The binder covers a varied stretch of the UPF0125 protein BC443_14295 from Halomonadaceae. It lies across several strands with small side chains and exposed backbone, meets a loop carrying both positive and negative charge, and follows a second, partly hydrophobic loop toward a helix.

The target sequence, which may be one domain of the protein: MTNVEVAFATPEHQIIVRLSLEPDMSARQAVMLADLPTRHSAWAGFDFATAPLGIFGERLRAPEDYSPLEGERIEVYRPLEIDPKQARRERAASVTSR

The starting design, an 82-residue minibinder: QIFSEEEVEKIIKSGAIDKIYERIREEYEPPLQMSKEDVEELLEKGASLEEIIEALEEYGPKEFKKPIEDFSKAVEKVLKNQ

Co-folded model of the target and the binder:
């Protein structure tokens, strides 16, 4: 068994779930095992099956194929919903296209 | 502040993003909501410094305020000392 943590947070609530995994379980399986949708009502609609996962701020390239090591904290990242203002990038590009 | 493609590359290569995440780990234990790669993607998409700070504040715990201020200073230092 491998002892790991699954961490998830929104501005309203945060949680760290401690789990014991079988050695070949993946980071994604650990997240699904943590049962996060039931731990806060606002999280029932969050897509934990596809959210980016990482360890210490670094995204896992293949979270379905990575088996966590003892003591690792698997982080569930929220989708990036900030869309930088296109006008600023377009203004910079238009200087070069005159 | 808006960054050119050259400035974005300098910021990413400088380790400024790595440094904020190391400091967060050392000083705070709250769950991370945003990866280093998310910050890099914002930069690459042309996000301003202010937009990146807003993202870090929205996607981070309230304890992130000081590390976020230090990130702004680190970016300024990287770009000034080039």
């Amino acid at each position: 068994m491998t002892n790991v943590e699954v961490a998830f947070a929104t501005p309203e609530h945060q949680i760290i779930v401690r789990l014991s995994l079988e050695p070949d379980m993946s980071a994604r399986q650990a997240v699904m095992l943590a049962d996060l949708p039931t731990r806060h009502s606002a999280w029932a609609g969050f897509d934990f099956a596809t959210a980016p996962l990482g360890i210490f701020g670094e995204r896992l390239r293949a979270p379905e194929d990575y088996s966590p090591l003892e003591g690792e904290r698997i982080e569930v990242y929220r989708p990036l919903e900030i869309d930088p203002k296109q006008a600023r990038r377009e203004r910079a590009a238009s200087v070069t296209s005159r | 502040q808006i960054f050119s493609e050259e400035e974005v590359e300098k910021i990413i290569k400088s380790g400024a993003i790595d440094k904020i995440y190391e400091r967060i780990r050392e000083e705070y234990e709250p769950p991370l909501q945003m990866s280093k790669e998310d910050v890099e993607e914002l930069l690459e998409k042309g996000a301003s410094l202010e937009e990146i700070i807003e993202a870090l504040e929205e996607y981070g715990p309230k304890e992130f305020k000081k590390p976020i201020e230090d990130f702004s200073k680190a970016v300024e230092k990287v770009l000034k000392n080039q």

Every structure and every effect on binding described here comes from computation, not measurement. Each step makes three substitutions in the working design, the best one so far, so a result can rarely be pinned on a single residue.

The first step makes P31K, L32I and E58W. In the binder, loop residue Pro31 rests on target Ala7, Phe8, Ala9 and Gln14, Leu32 on target Glu75, and Glu58 only grazes the surface. Carrying these substitutions, the binder is predicted to form a weaker interaction than the working design. No reliable bound structure emerges, though a long, charged lysine plausibly fits poorly where compact proline sat.

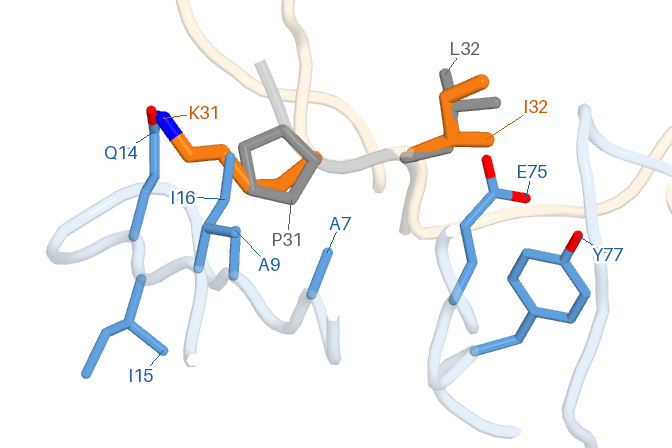
P31K and L32I near target Ala7, Gln14 and Glu75, with old side chains gray, new ones orange and target residues blue. The close-ups each come from a single predicted structure, whose polar contacts are dashed; only those that persist from model to model count as bonds in the text.

Next come K36F, D38I and S48T. On binder helix 3, Lys36 bonds backbone to backbone with target Gly57 and forms a salt bridge with target Glu58, while Asp38 pairs with target Arg59. Binder Ser48 is peripheral. With this set, predicted binding gets far worse. The variant cannot be placed with confidence, but swapping two complementary charges for hydrophobic groups is a likely cause.

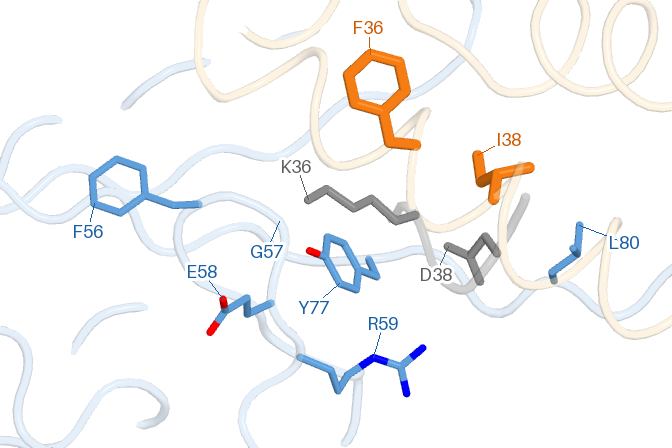
K36F and D38I beside target Gly57, Glu58 and Arg59.

Y21V, E41P and A47L replace a tyrosine lying against target Gly57, a glutamate paired with target Arg59 and an alanine touching target Pro84. If tested, this variant should come out far behind the working design. Its contacts are uncertain. Proline lacks the backbone hydrogen that a helix uses, so it may distort binder helix 3, and valine may be too short to stand in for tyrosine.

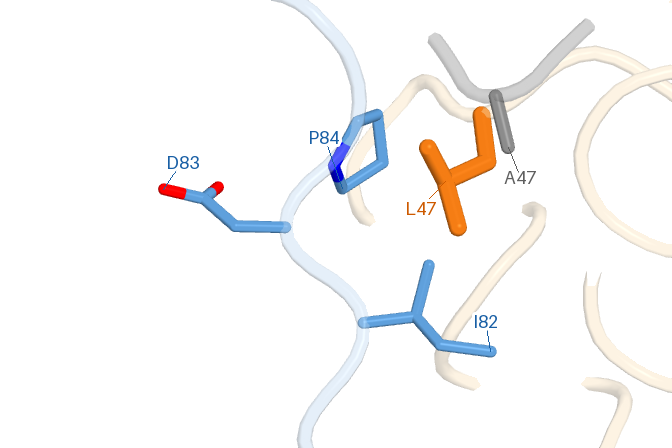
A47L, laid onto the earlier design's pose, near target Ile82, Asp83 and Pro84.

E41P returns with Q33F and M34F. Binder Gln33 sits on target Ala9 and Thr10 and hydrogen-bonds to target Arg78, and binder Met34 leans on target Leu80. In terms of predicted binding, the variant is impaired. There is no dependable pose to inspect, so both the helix proline and the two bulky rings in the loop remain suspects.

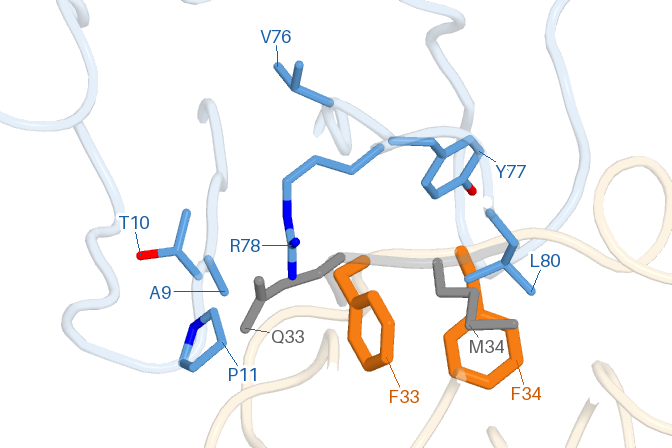
Q33F and M34F near target Ala9, Arg78 and Leu80.

P31K, K36H and G46Q revisit the proline on the target's strands and the lysine paired with target Glu58, adding a glycine with no lasting contact. When they are applied, the hold on the target should weaken. The bound arrangement is unresolved, but histidine, shorter than lysine and mostly neutral, would probably not keep the salt bridge.

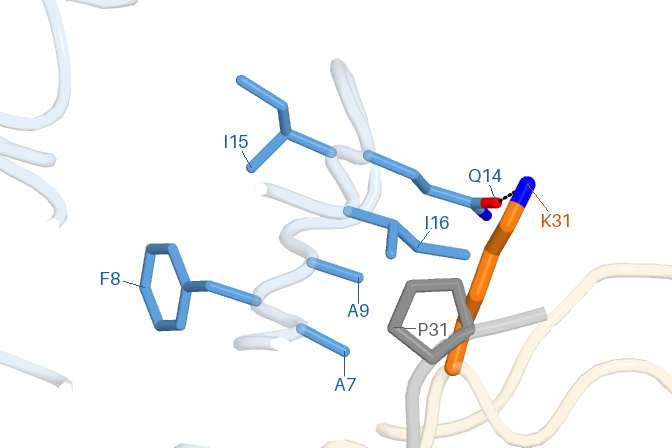
P31K against target Ala7, Phe8, Ala9 and Gln14.

E22R, Q33R and E37Q alter a glutamate away from the interface, the glutamine bonded to target Arg78, and a glutamate lying on target Glu58 and Arg59. So modified, the binder is expected to bind about as before, and the set is not kept. Binder Arg33 bonds to the backbone of target Thr10 but brings its charge close to target Arg78. Binder Gln37 gains a hydrogen bond to target Glu58, while binder Tyr59 loses one to target Glu81. Gains and losses may cancel.

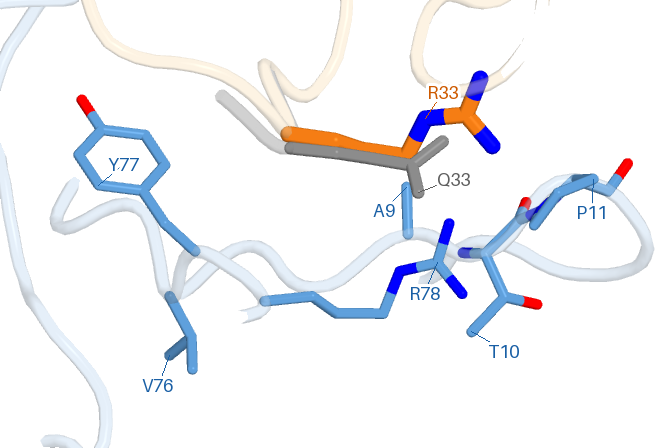
Q33R near target Ala9, Thr10, Pro11 and Arg78.

In E41K, E44I and E51R, the outgoing Glu41 and Glu51 form salt bridges with target Arg59 and Arg88 respectively, and binder Glu44 has no regular partner. Carrying these changes, the binder makes a weaker modelled interaction. No trustworthy pose results, but positive charges facing two arginines would be expected to repel.

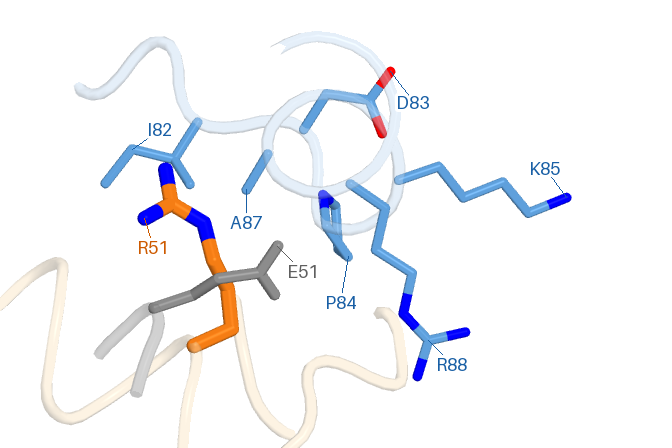
E51R near target Pro84, Lys85 and Arg88.

R25Y, E37L and K45H change residues that rest on target Phe56, on target Glu58 and Arg59, and on target Pro84, in that order. Here predicted binding stays roughly where it was, and the starting design remains in place. Binder Tyr25 adds hydrogen bonds to target Glu75 and the Phe56 backbone. Losses may offset them: binder Leu37 makes no hydrogen bond to target Arg59, His45 hardly reaches the target, and Glu41 gives up its salt bridge.

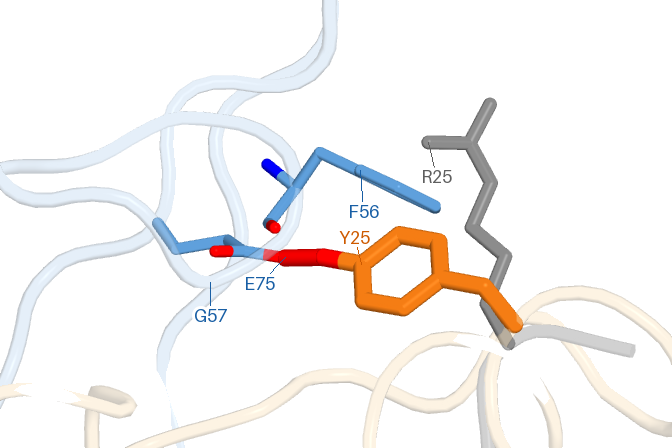
R25Y beside target Phe56, Gly57 and Glu75.

The next step makes I20L, Y28H and P30I. Binder Ile20 and Tyr28 have no consistent contact, and Pro30 just brushes target Gln14 and Arg73. Put to the test, this variant should come out ahead, and it becomes the working design. Binder Ile30 now nestles against target Gln14 and Ile16. Along the same loop, Pro31 trades target Gln14 for Glu75, which binder Leu32 releases, and Gln33 gains a hydrogen bond to the backbone of target Ala9. Isoleucine's added packing is a plausible explanation, though the other two substitutions could help shape the loop.

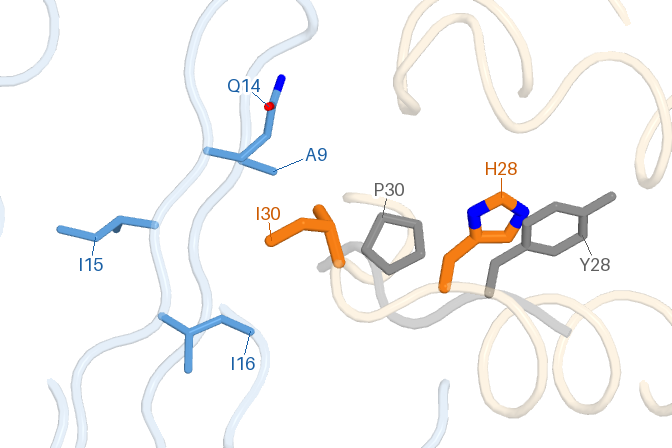
P30I and Y28H near target Gln14, Ile15 and Ile16.

On that background come Q33D, L42H and G60N. Binder Gln33 bonds to target Ala9 and Arg78, Leu42 covers target Leu80 and Ile82, and Gly60 skims target Pro11. As for computed binding, the variant is impaired. Binder Asp33 gains a salt bridge with target Arg78 and His42 bonds to the backbone of target Ile82, but the bond to target Ala9 is gone. That loss, or a polar ring on a hydrophobic patch, may outweigh the gains.

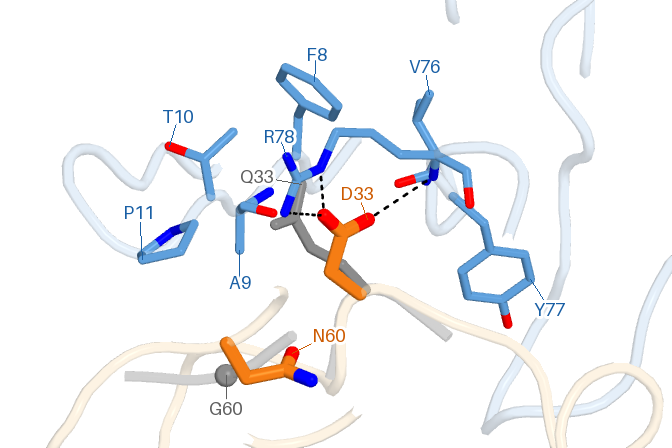
Q33D and G60N near target Ala9, Pro11 and Arg78.

Y21L, D38E and A47L replace the tyrosine on target Gly57, the aspartate that engages target Arg59 and now Leu80, and an alanine lightly touching target Pro84. When they are made, binding should weaken sharply. No convincing pose is found. Glutamate preserves the charge, so its extra length or the missing aromatic ring may be the trouble.

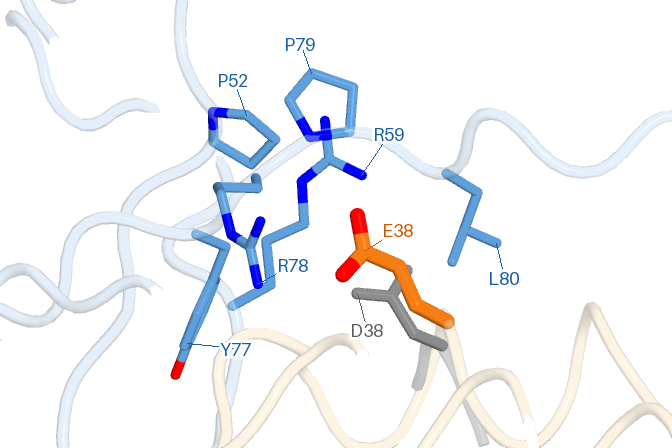
D38E near target Arg59, Tyr77 and Leu80.

I2Y, P31I and L42W affect an isoleucine at the fringe of target Arg88, the proline on target Ala7 and Glu75, and the leucine on target Leu80 and Ile82. With these in place, the binder is predicted to bind less readily. Its pose shifts: binder Ile31 spreads over the target's strands, but Ile30 loses target Gln14 and Ile16, and Trp42 keeps only target Leu80. Larger side chains seem to displace existing contacts.

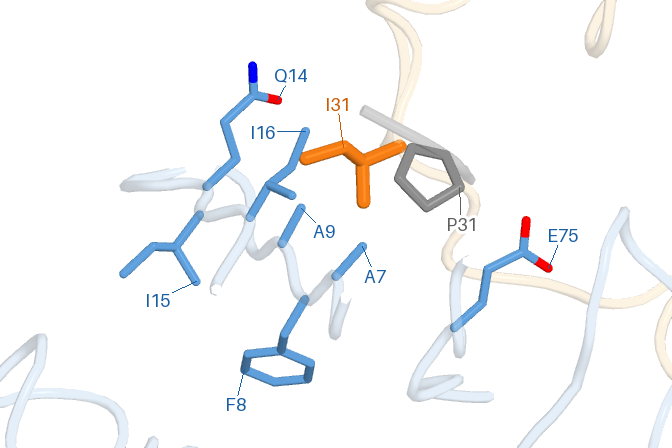
P31I among target Ala7, Phe8, Ala9, Gln14 and Ile16.

Then come Q33M, G46Y and A47L. Binder Gln33 bonds to target Ala9 and Arg78, the backbone of Gly46 bonds to target Arg88, and Ala47 sits at the edge of target Pro84. Carrying all three, the binder forms a predicted interaction that about matches the working design, which is retained. Binder Met33 settles on target Phe8 and Ala9, and Leu47 on target Ile82 and Pro84, perhaps compensating for lost hydrogen bonds. A47L is therefore tolerable, at least in this company.

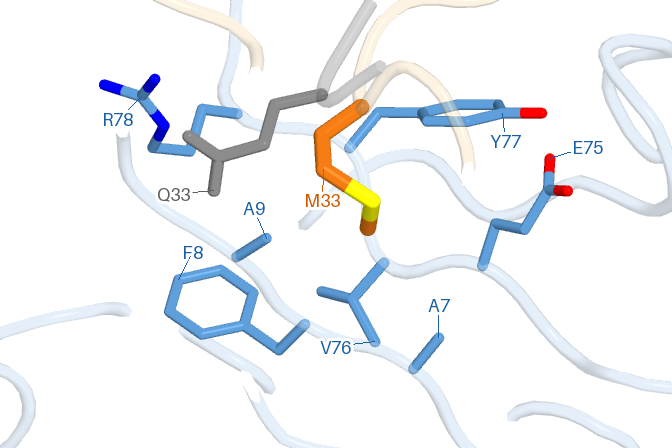
Q33M beside target Phe8, Ala9 and Arg78.

Q1S, E22K and P61Q change two residues with no persistent contact and a loop proline that only just reaches target Gln14. For this combination, predicted binding gets far better, and all three are carried forward. Binder Gln61 lies against target Gln14 and hydrogen-bonds to it, while Gln33 keeps only its backbone link to target Arg78. Glutamine offers an amide that proline lacks, which may explain the gain, although the two distant substitutions cannot be excluded.

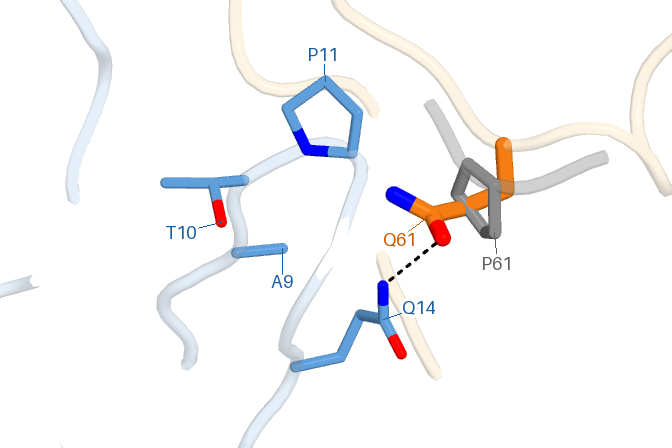
P61Q near target Pro11 and Gln14.

E29M, Q33F and E58V follow. Binder Glu29 touches target Ile16, Gln33 bonds to target Ala9 and Arg78, and the binder's own Glu58 now holds target Arg78 by a salt bridge and a backbone hydrogen bond. If tested, the variant should fall far behind the working design. Binder Met29 leaves target Ile16, Phe33 finds packing but no hydrogen bonds, and Val58 scarcely meets the target. Releasing target Arg78 from two sides is a likely cost.

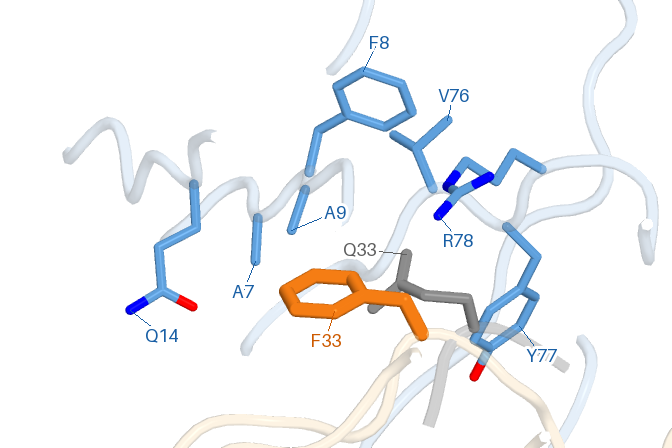
Q33F near target Ala7, Phe8, Ala9 and Arg78.

I2W, K36N and E37Y replace an isoleucine now clear of the target, the lysine paired with target Glu58 and the glutamate bonded to the backbone of target Arg59. Binding-wise, the variant is predicted to be severely impaired. Binder Trp2 reaches target Arg88 and Asn36 keeps the backbone bond to target Gly57, but the salt bridges from binder positions 36 and 38 both vanish, and Tyr37 makes little contact. This again suggests that the charged loop matters.

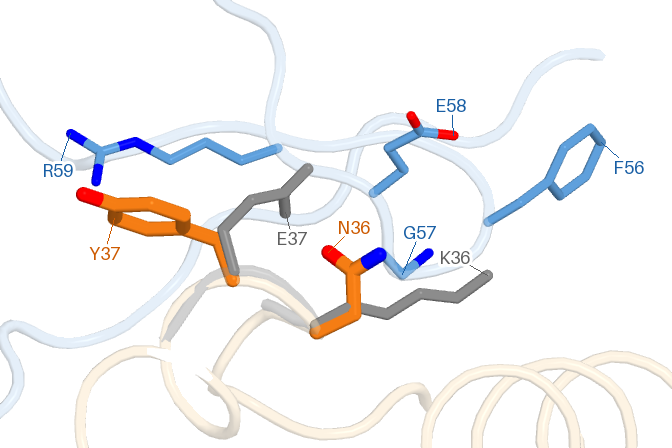
K36N and E37Y beside target Gly57, Glu58 and Arg59.

With I30F, S35V and Y59F, the binder gives up the isoleucine on target Gln14 and Ile16, a serine on target Tyr77, and a tyrosine that hydrogen-bonds to the backbone of target Pro79 and Glu81. Once these are applied, contact with the target should weaken greatly. The new contacts cannot be read reliably. Phenylalanine lacks tyrosine's hydroxyl, a plausible loss, and the other two substitutions may crowd their sites.

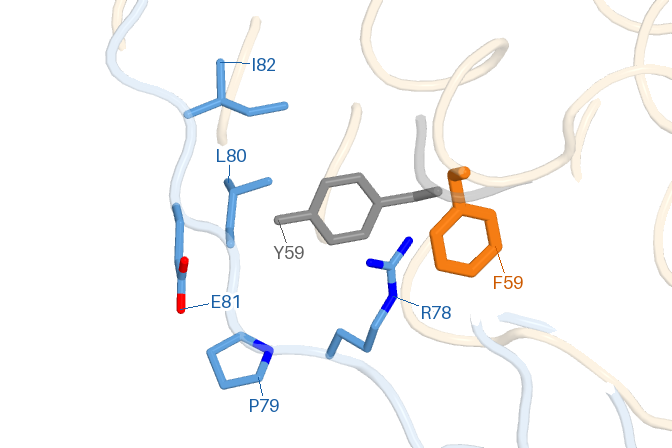
Y59F, laid onto the earlier design's pose, near target Pro79, Leu80 and Glu81.

Q33L, M34Q and Q61Y replace the glutamine bonded to target Ala9 and Arg78, a methionine now just grazing target Tyr77 and Leu80, and the glutamine on target Gln14. Thus altered, the binder is expected to bind far less readily. Binder Gln34 rests on target Leu80, but Leu33 makes no hydrogen bonds and Tyr61 has no stable contact. Since other replacements at position 33 were tolerated, losing the link to target Gln14 may be an important part of the drop.

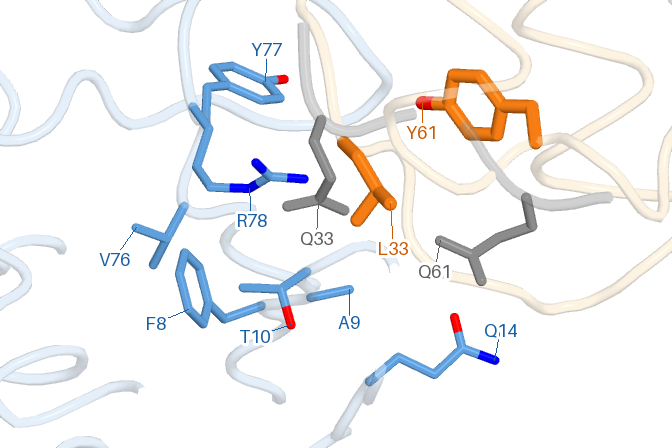
Q33L and Q61Y near target Ala9, Gln14 and Arg78.

The best design overall combines I20L, Y28H and P30I with Q1S, E22K and P61Q. It is predicted to bind far better than the start, and its interface is modelled with confidence.

Its sequence: SIFSEEEVEKIIKSGAIDKLYKRIREEHEIPLQMSKEDVEELLEKGASLEEIIEALEEYGQKEFKKPIEDFSKAVEKVLKNQ

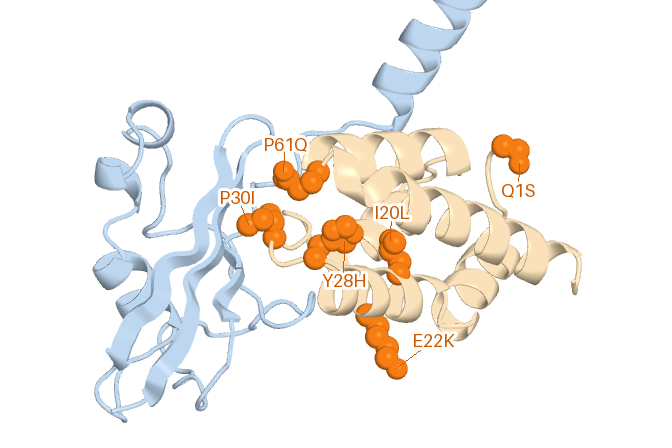
The whole final complex, with the target pale blue, the binder pale orange and side chains that differ from the start as orange spheres.

What does this target want from a binder? With the caution that every substitution came in a group, the predictions favor a branched hydrophobic residue at binder position 30, against target Gln14 and Ile16, a compact proline at 31, and a hydrogen-bonding glutamine at 61 to meet target Gln14. At the charged loop they favor binder Lys36 and Asp38 opposite target Glu58 and Arg59, with the ring of binder Tyr21 over target Gly57. Along the target's Arg78 to Pro84 stretch, they favor an acid at binder position 58, tyrosine at 59 and leucine at 42.

Binder positions 33 and 37 accept some replacements, though no variant with an aromatic ring at either fares well. The predictions also argue against proline within helix 3, positive charges facing target Arg59 and Arg88, extra bulk at positions 30 and 31, and hydrophobic groups in place of the salt bridges.